# Designing a minibinder against a bacterial iron-molybdenum cofactor biosynthesis domain

The chemical problem at this site was to cover a mixed surface, built largely from loops, where aromatic and aliphatic side chains lay among arginines and exposed backbone groups. The target was a bacterial dinitrogenase iron-molybdenum cofactor biosynthesis domain-containing protein, and the binder was an 86-residue helical miniprotein. All structures and binding effects here were computed, not measured, and may be mistaken.

Target sequence: MRVAIAVWNDRISPVFDTSNRLVLIDVEQGAERGRRIVEVGADSFPTQRARRLTELGVNVLICGAISRVLEELVSASGVVVIPWVSGPVEGVLRAYLAKRLSDSRWRMPGCRGRWRHRYAPAAPEGHRQT

Starting binder: NEEEEEEKETDKEFKIYKKYAQKKLEKAIKEGSSKTLINSLKNLLLPIEIYEGGDFGPEFRKDLVELIREREEKAKKLVKEAEAAQ

Predicted complex (target, then binder):
């Protein structure tokens, strides 16, 4: 399984739509088996971004804010999106592997007010299917 | 207090930058500029919209503010370089 984390200054990039770096982590049996950093064009179109994740073999995307348009494209490609995550990359990855990334320590409530319809909501509480 | 004054100054800074980016975007659309340029200008506005969109706690706010300032500095540099290359 491959997890992509949007990275900026060793932290989760606050906005995925304009991020330029991913850490790709290969995960087997709940453990990291390898990682690499890849570049993504910072000004790429949403369709190119979503395709890039598929080409990289990504199964799960961990990111900060993400537009609804881009989230829908990425999800339609079969990638699970975990949005509105904040903090240091290493702490976030550790929480993901421990199945604690749903903890409010890591998760932001999503966009509110007049912009709430442009950005994907925070993951719902019912996201415990498996 | 000091945190309230910093937030007010940050809000003013981003309102100015937002107006700048909006004017550039409107001009690019009106002139029929490339889709790549228009997308880049829309992308300057995304972090500001998110900043306006709520109270996210201090850590995310700091990250977002720093990102917006990086983008603001890069935009100023590119315009300066383009003007110098005339």

Each mutant was made from, and compared with, the best design up to that point, called the parent sequence. All substitutions were in the binder.

## The polar contacts around target Trp8 and Arg11

The first mutant, p.Asp63Tyr + p.Glu70Ala, altered helix 3. Asp63 had lain against target Trp8 and formed a salt bridge with Arg11, while Glu70 had hydrogen-bonded to target Trp8 and Asn9. Predicted binding fell sharply. No reliable bound arrangement emerged, perhaps because both carboxylates were gone.

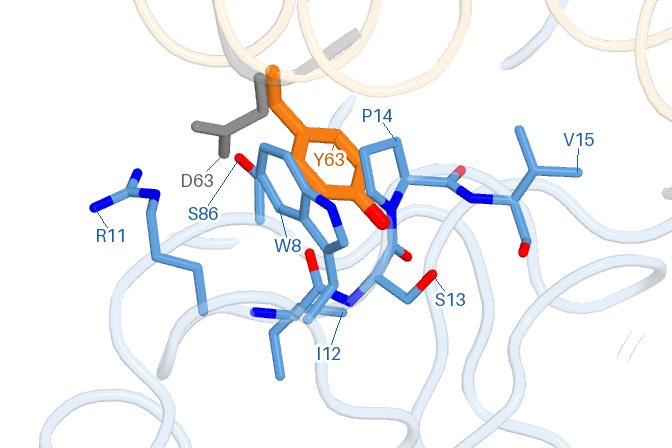
p.Asp63Tyr overlaid on the parent's pose near target Trp8 and Arg11, with the old side chain gray, the new one orange and target residues blue. These views use one predicted model apiece and draw its polar contacts as dashes; the text counts only contacts that most of the models share.

p.Glu70Arg + p.Arg71Pro replaced that same glutamate and an arginine that hydrogen-bonded to target Thr18. The pair seemed to disfavor the modelled complex. Arg70 still touched target Trp8 but made no hydrogen bonds, and Pro71 had no lasting contact. Lost polar bonds or proline's strain on the helix could have been responsible.

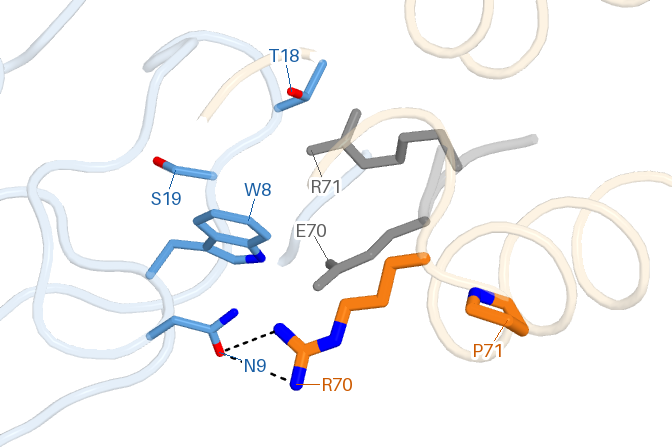
p.Glu70Arg + p.Arg71Pro beside target Trp8, Asn9 and Thr18.

p.Glu49Asp + p.Asp63Glu changed the lengths of the acid at 63 and of one in helix 2, where Glu49 had met target Trp115, Arg118 and Tyr119. The computed outcome was a large decline. Both salt bridges survived, but Glu63 left target Trp8, and contacts with target Phe45 disappeared. Retaining charge was apparently not enough, though neither substitution was isolated.

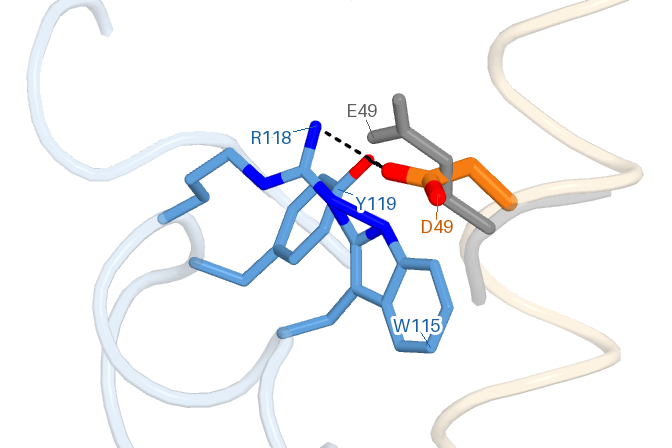
p.Glu49Asp with target Trp115, Arg118 and Tyr119.

p.Asp63Asn put an amide in place of the carboxylate paired with target Arg11. It made the predicted interaction much weaker, and the binder could not be placed reliably. Since asparagine is nearly the size of aspartate, the charge probably mattered here.

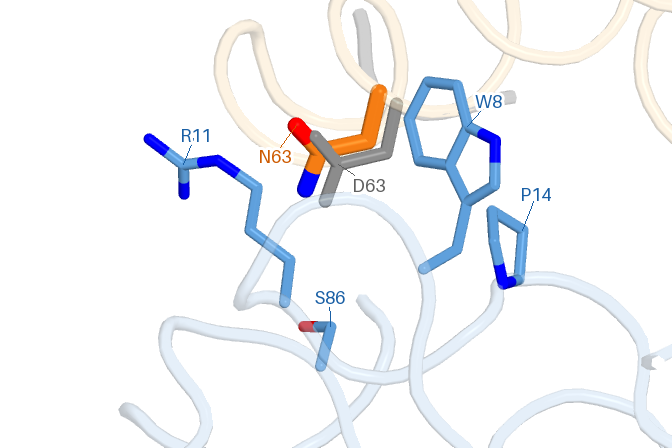
p.Asp63Asn near target Trp8 and Arg11.

## Helix 2, the connecting loop and helix 3

p.Lys35Pro replaced a helix 2 lysine resting on target Phe45. It left predicted binding about unchanged. Pro35 only grazed that ring, suggesting that the lysine's contact had contributed little. The parent sequence was kept.

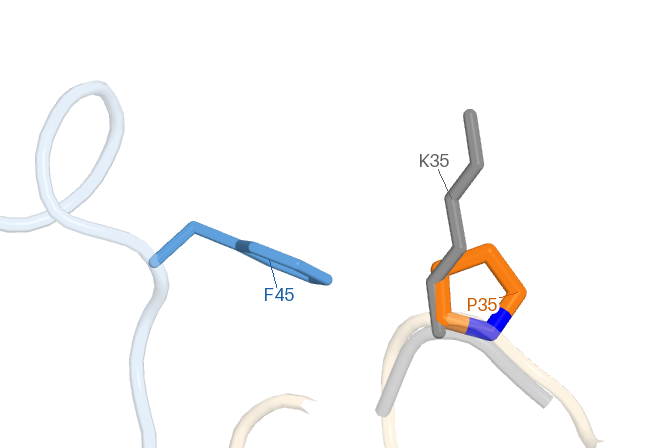
p.Lys35Pro beside target Phe45.

In p.Asn39Thr + p.Asp63Ile, the change at 63 was joined by one at Asn39, which had touched target Phe45 and hydrogen-bonded to the backbone of Asp43. Computed binding was greatly reduced, with no dependable docking. Losing the acid at 63 could have sufficed, leaving the effect of Thr39 unknown.

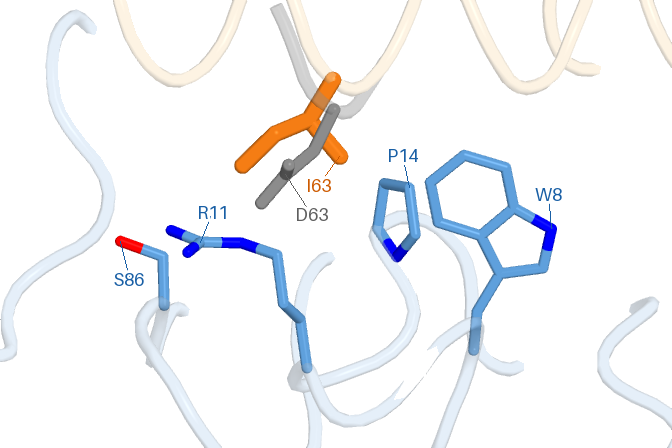
p.Asp63Ile near target Trp8 and Arg11.

p.Phe56Thr + p.Asp63Tyr replaced the partner of target Arg11 and a loop phenylalanine that lay against target Trp84 and Cys111. It appeared to disfavor complex formation strongly, and the model settled on no clear arrangement. The missing aspartate again obscured any effect of the other substitution.

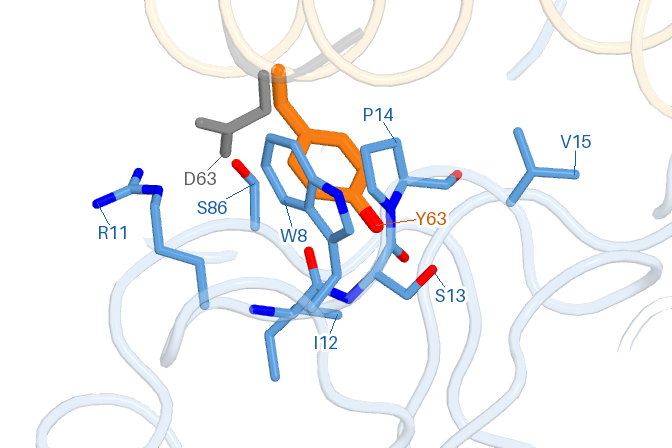
p.Asp63Tyr overlaid on the parent's pose near target Trp8 and Arg11.

p.Lys35Ile returned to the lysine on target Phe45. The predicted outcome was an improvement, and this mutant became the parent sequence. Ile35 made no persistent contact. Binder Leu46 gained target Thr18, while binder Asn39 left target Phe45 and binder Glu52 lost its hydrogen bond to target Trp115. These contacts did not explain the gain.

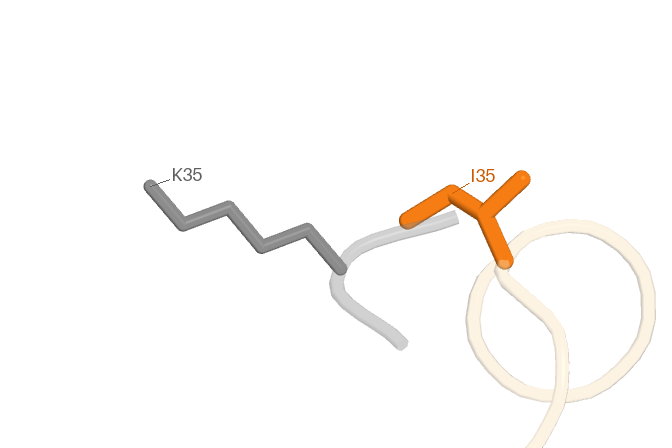
p.Lys35Ile, with the old binder overlaid on the new pose and no target residue near enough to draw.

p.Glu59Tyr changed another helix 3 acid salt-bridged to target Arg11. It made the modelled interaction weaker. Tyr59 merely brushed target Ser86, which presumably could not repay the lost ion pair.

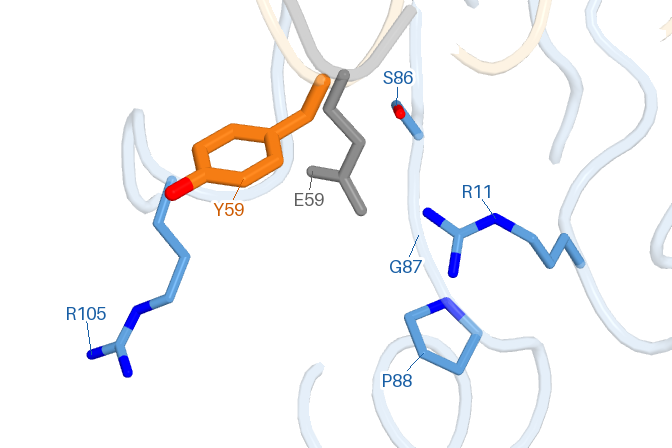
p.Glu59Tyr near target Arg11 and Ser86.

## The nonpolar center and its borders

p.Gly53Glu + p.Phe60Ile altered a helix 2 glycine that just reached target Trp115 and a helix 3 ring nestled among target Pro14, Trp84, Ser86 and Met108. The pair greatly weakened predicted binding, and no credible complex formed. Glutamate may have crowded the interface, or the shorter, branched isoleucine may have filled the pocket poorly.

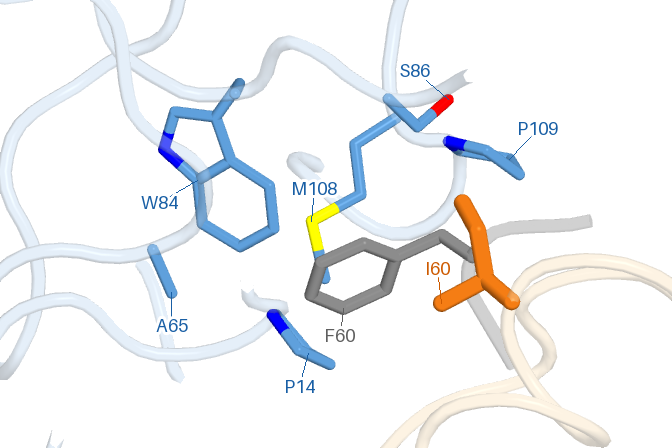
p.Phe60Ile among target Pro14, Trp84, Ser86 and Met108.

p.Asp63Ala + p.Leu64Val shortened the aspartate at target Arg11 and its neighbor, which sat on target Pro14. Predicted binding dropped steeply, and the binder's placement became uncertain. This matched the other changes at 63 and revealed little about valine.

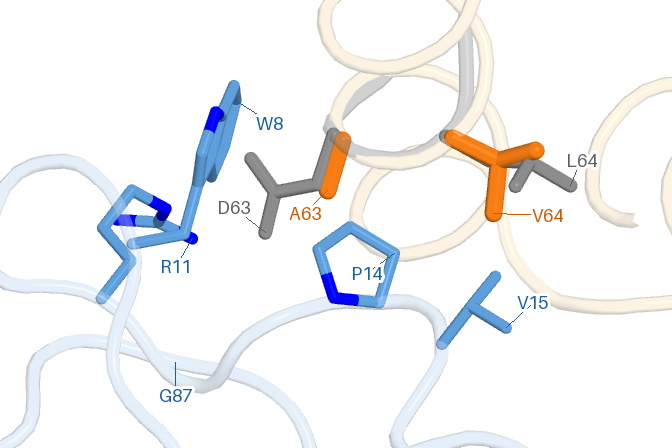
p.Asp63Ala + p.Leu64Val overlaid on the parent's pose near target Trp8, Arg11 and Pro14.

p.Pro47Glu + p.Glu66Ala replaced a helix 2 proline touching target Val15 and a helix 3 glutamate touching target Trp8. The pair seemed to favor the modelled complex and was carried forward. Glu47 kept target Val15 and added packing and a hydrogen bond with Thr18, while Ala66 still reached target Trp8. The new bond or a more regular helix may have helped, but the substitutions were not separated.

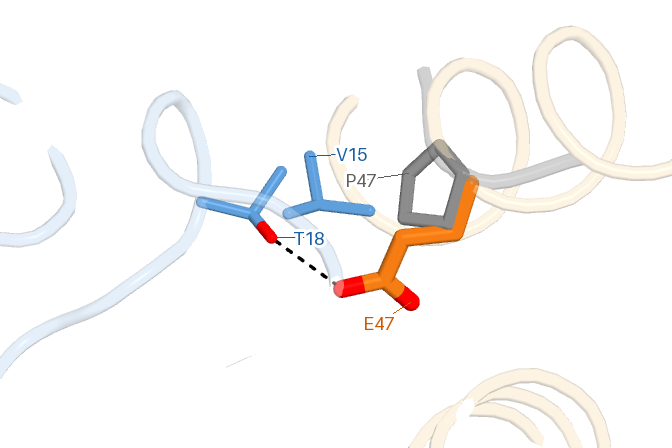
p.Pro47Glu with target Val15 and Thr18.

p.Phe60Tyr + p.Arg71Val changed the ring in the target Trp84 pocket and the arginine bonded to the backbone of target Thr18. The computed result was a large decline. The binder shifted, leaving Tyr60 against target Arg112 and Val71 without a stable partner. A hydroxyl in a mostly nonpolar pocket and the lost hydrogen bond were both plausible causes.

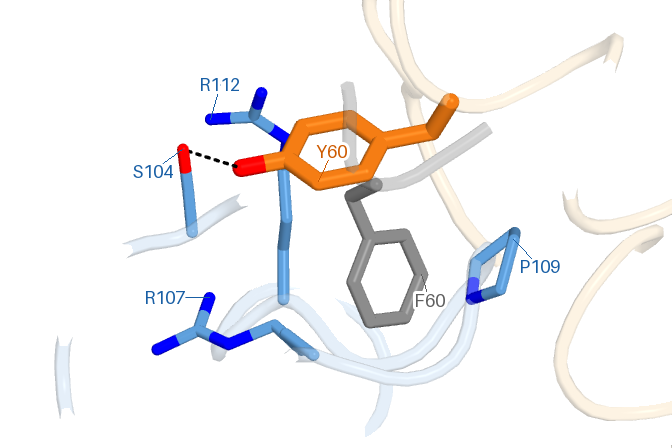
p.Phe60Tyr near target Pro109 and Arg112, with the old binder overlaid on the new pose.

p.Ile50Pro replaced the helix 2 side chain lying against target Val15, Ala65 and Tyr119. It made the predicted interaction far weaker, with no well-defined binding mode. Proline probably both reduced nonpolar coverage and distorted the helix.

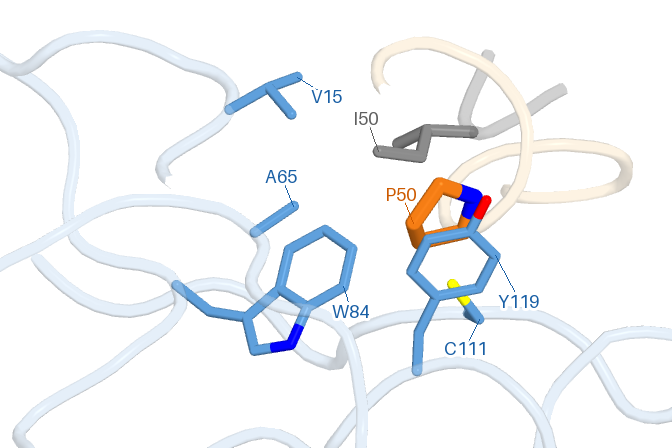
p.Ile50Pro overlaid on the parent's pose near target Val15, Ala65 and Tyr119.

p.Leu64Lys exchanged the leucine on target Pro14 for a charged residue. It severely weakened computed binding, and no trustworthy complex was obtained. Burying an amine against this nonpolar patch was likely costly.

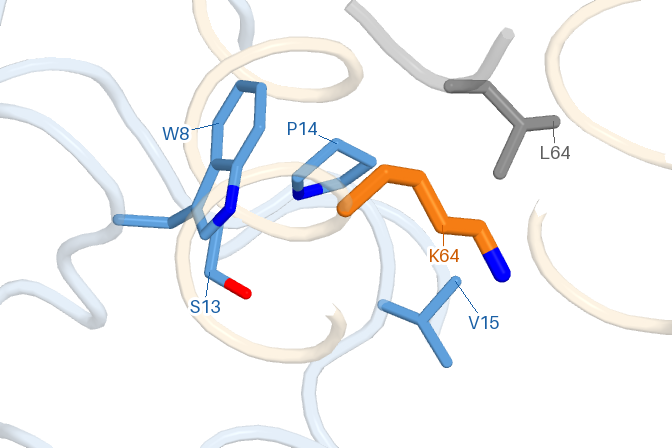
p.Leu64Lys overlaid on the parent's pose near target Pro14 and Val15.

## The target's Met108 to Tyr119 segment

p.Glu26Lys + p.Glu49Asp changed a helix 1 residue with no regular target contact and the glutamate engaging target Trp115, Arg118 and Tyr119. Predicted binding improved, and this mutant became the parent sequence. Lys26 stayed clear of the target. Asp49 kept the salt bridge and the hydrogen bond to target Tyr119, and added hydrogen bonding with target Trp115, while binder Asp55 gained contact with target Arg112. The shorter acid may have fitted more closely, although Lys26 could have contributed. In hindsight, Glu63 was the likelier liability in the earlier Asp49 mutant.

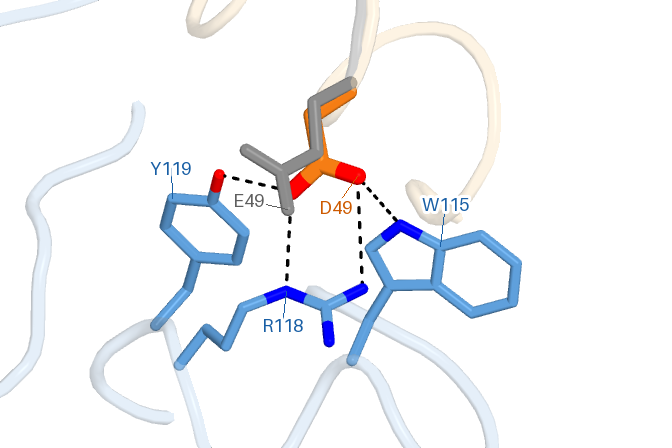
p.Glu49Asp with target Trp115, Arg118 and Tyr119.

p.Phe60Met revisited the ring among target Pro14, Trp84, Ser86 and Met108. It seemed to leave the modelled complex about as favorable, and the parent sequence was retained. Methionine reached the same residues, suggesting that nonpolar filling mattered more than aromaticity.

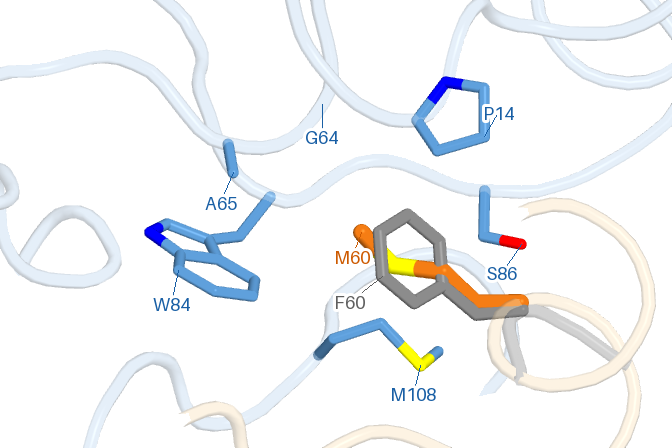
p.Phe60Met among target Pro14, Trp84, Ser86 and Met108.

p.Asp55Val + p.Leu67His changed a loop aspartate touching target Pro109, Gly110 and Arg112, and a helix 3 leucine on target Trp8 and Pro14. The predicted outcome was a decline. Val55 kept its backbone hydrogen bond to target Gly110 but lost Arg112, while His67 retained the leucine's partners. Removing an acid beside an arginine, or adding polarity on a nonpolar patch, could each have accounted for it.

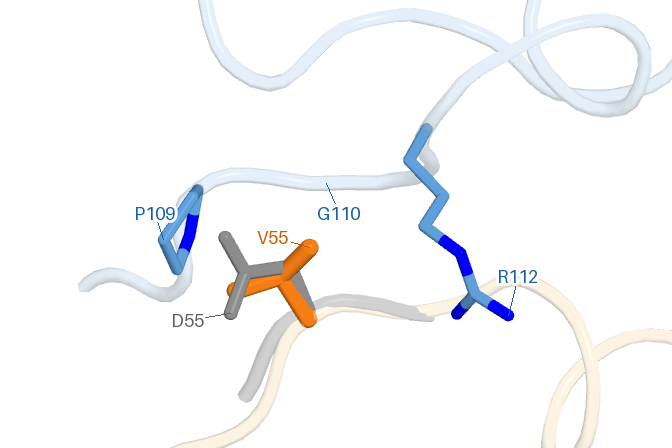
p.Asp55Val beside target Pro109, Gly110 and Arg112.

## What the predictions favored at this site

The best design carried p.Glu26Lys + p.Lys35Ile + p.Pro47Glu + p.Glu49Asp + p.Glu66Ala. Its predicted binding was far better than that of the starting binder, and its interface was modelled with confidence.

Final binder: NEEEEEEKETDKEFKIYKKYAQKKLKKAIKEGSSITLINSLKNLLLEIDIYEGGDFGPEFRKDLVALIREREEKAKKLVKEAEAAQ

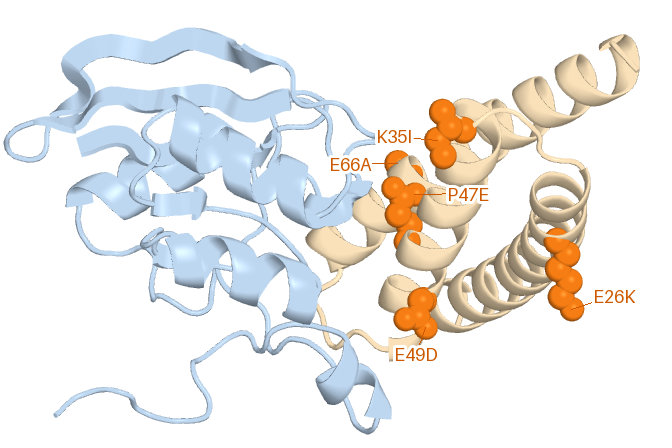
The whole final complex, with the target pale blue, the binder pale orange and side chains differing from the start as orange spheres.

The predictions favored acids facing the target's arginines, above all binder Asp63 at target Arg11, supported by Glu59. Every mutant that replaced Asp63 fared far worse, including one that kept the charge. The best design also set Asp49 against target Arg118, Asp55 by target Arg112 and Glu47 at target Thr18, and kept binder Glu70 and Arg71 as hydrogen-bonding partners, though these were tested only in pairs.

Between the polar contacts, the models preferred nonpolar binder side chains: Ile50 over target Val15 and Ala65, Leu64 and probably Leu67 on target Pro14, and phenylalanine or methionine at 60 beside target Trp84. Binder position 35 favored isoleucine without needing to touch the target. The clearest things to avoid were removing the acid at 59 or 63, putting proline at 50 and placing lysine at 64.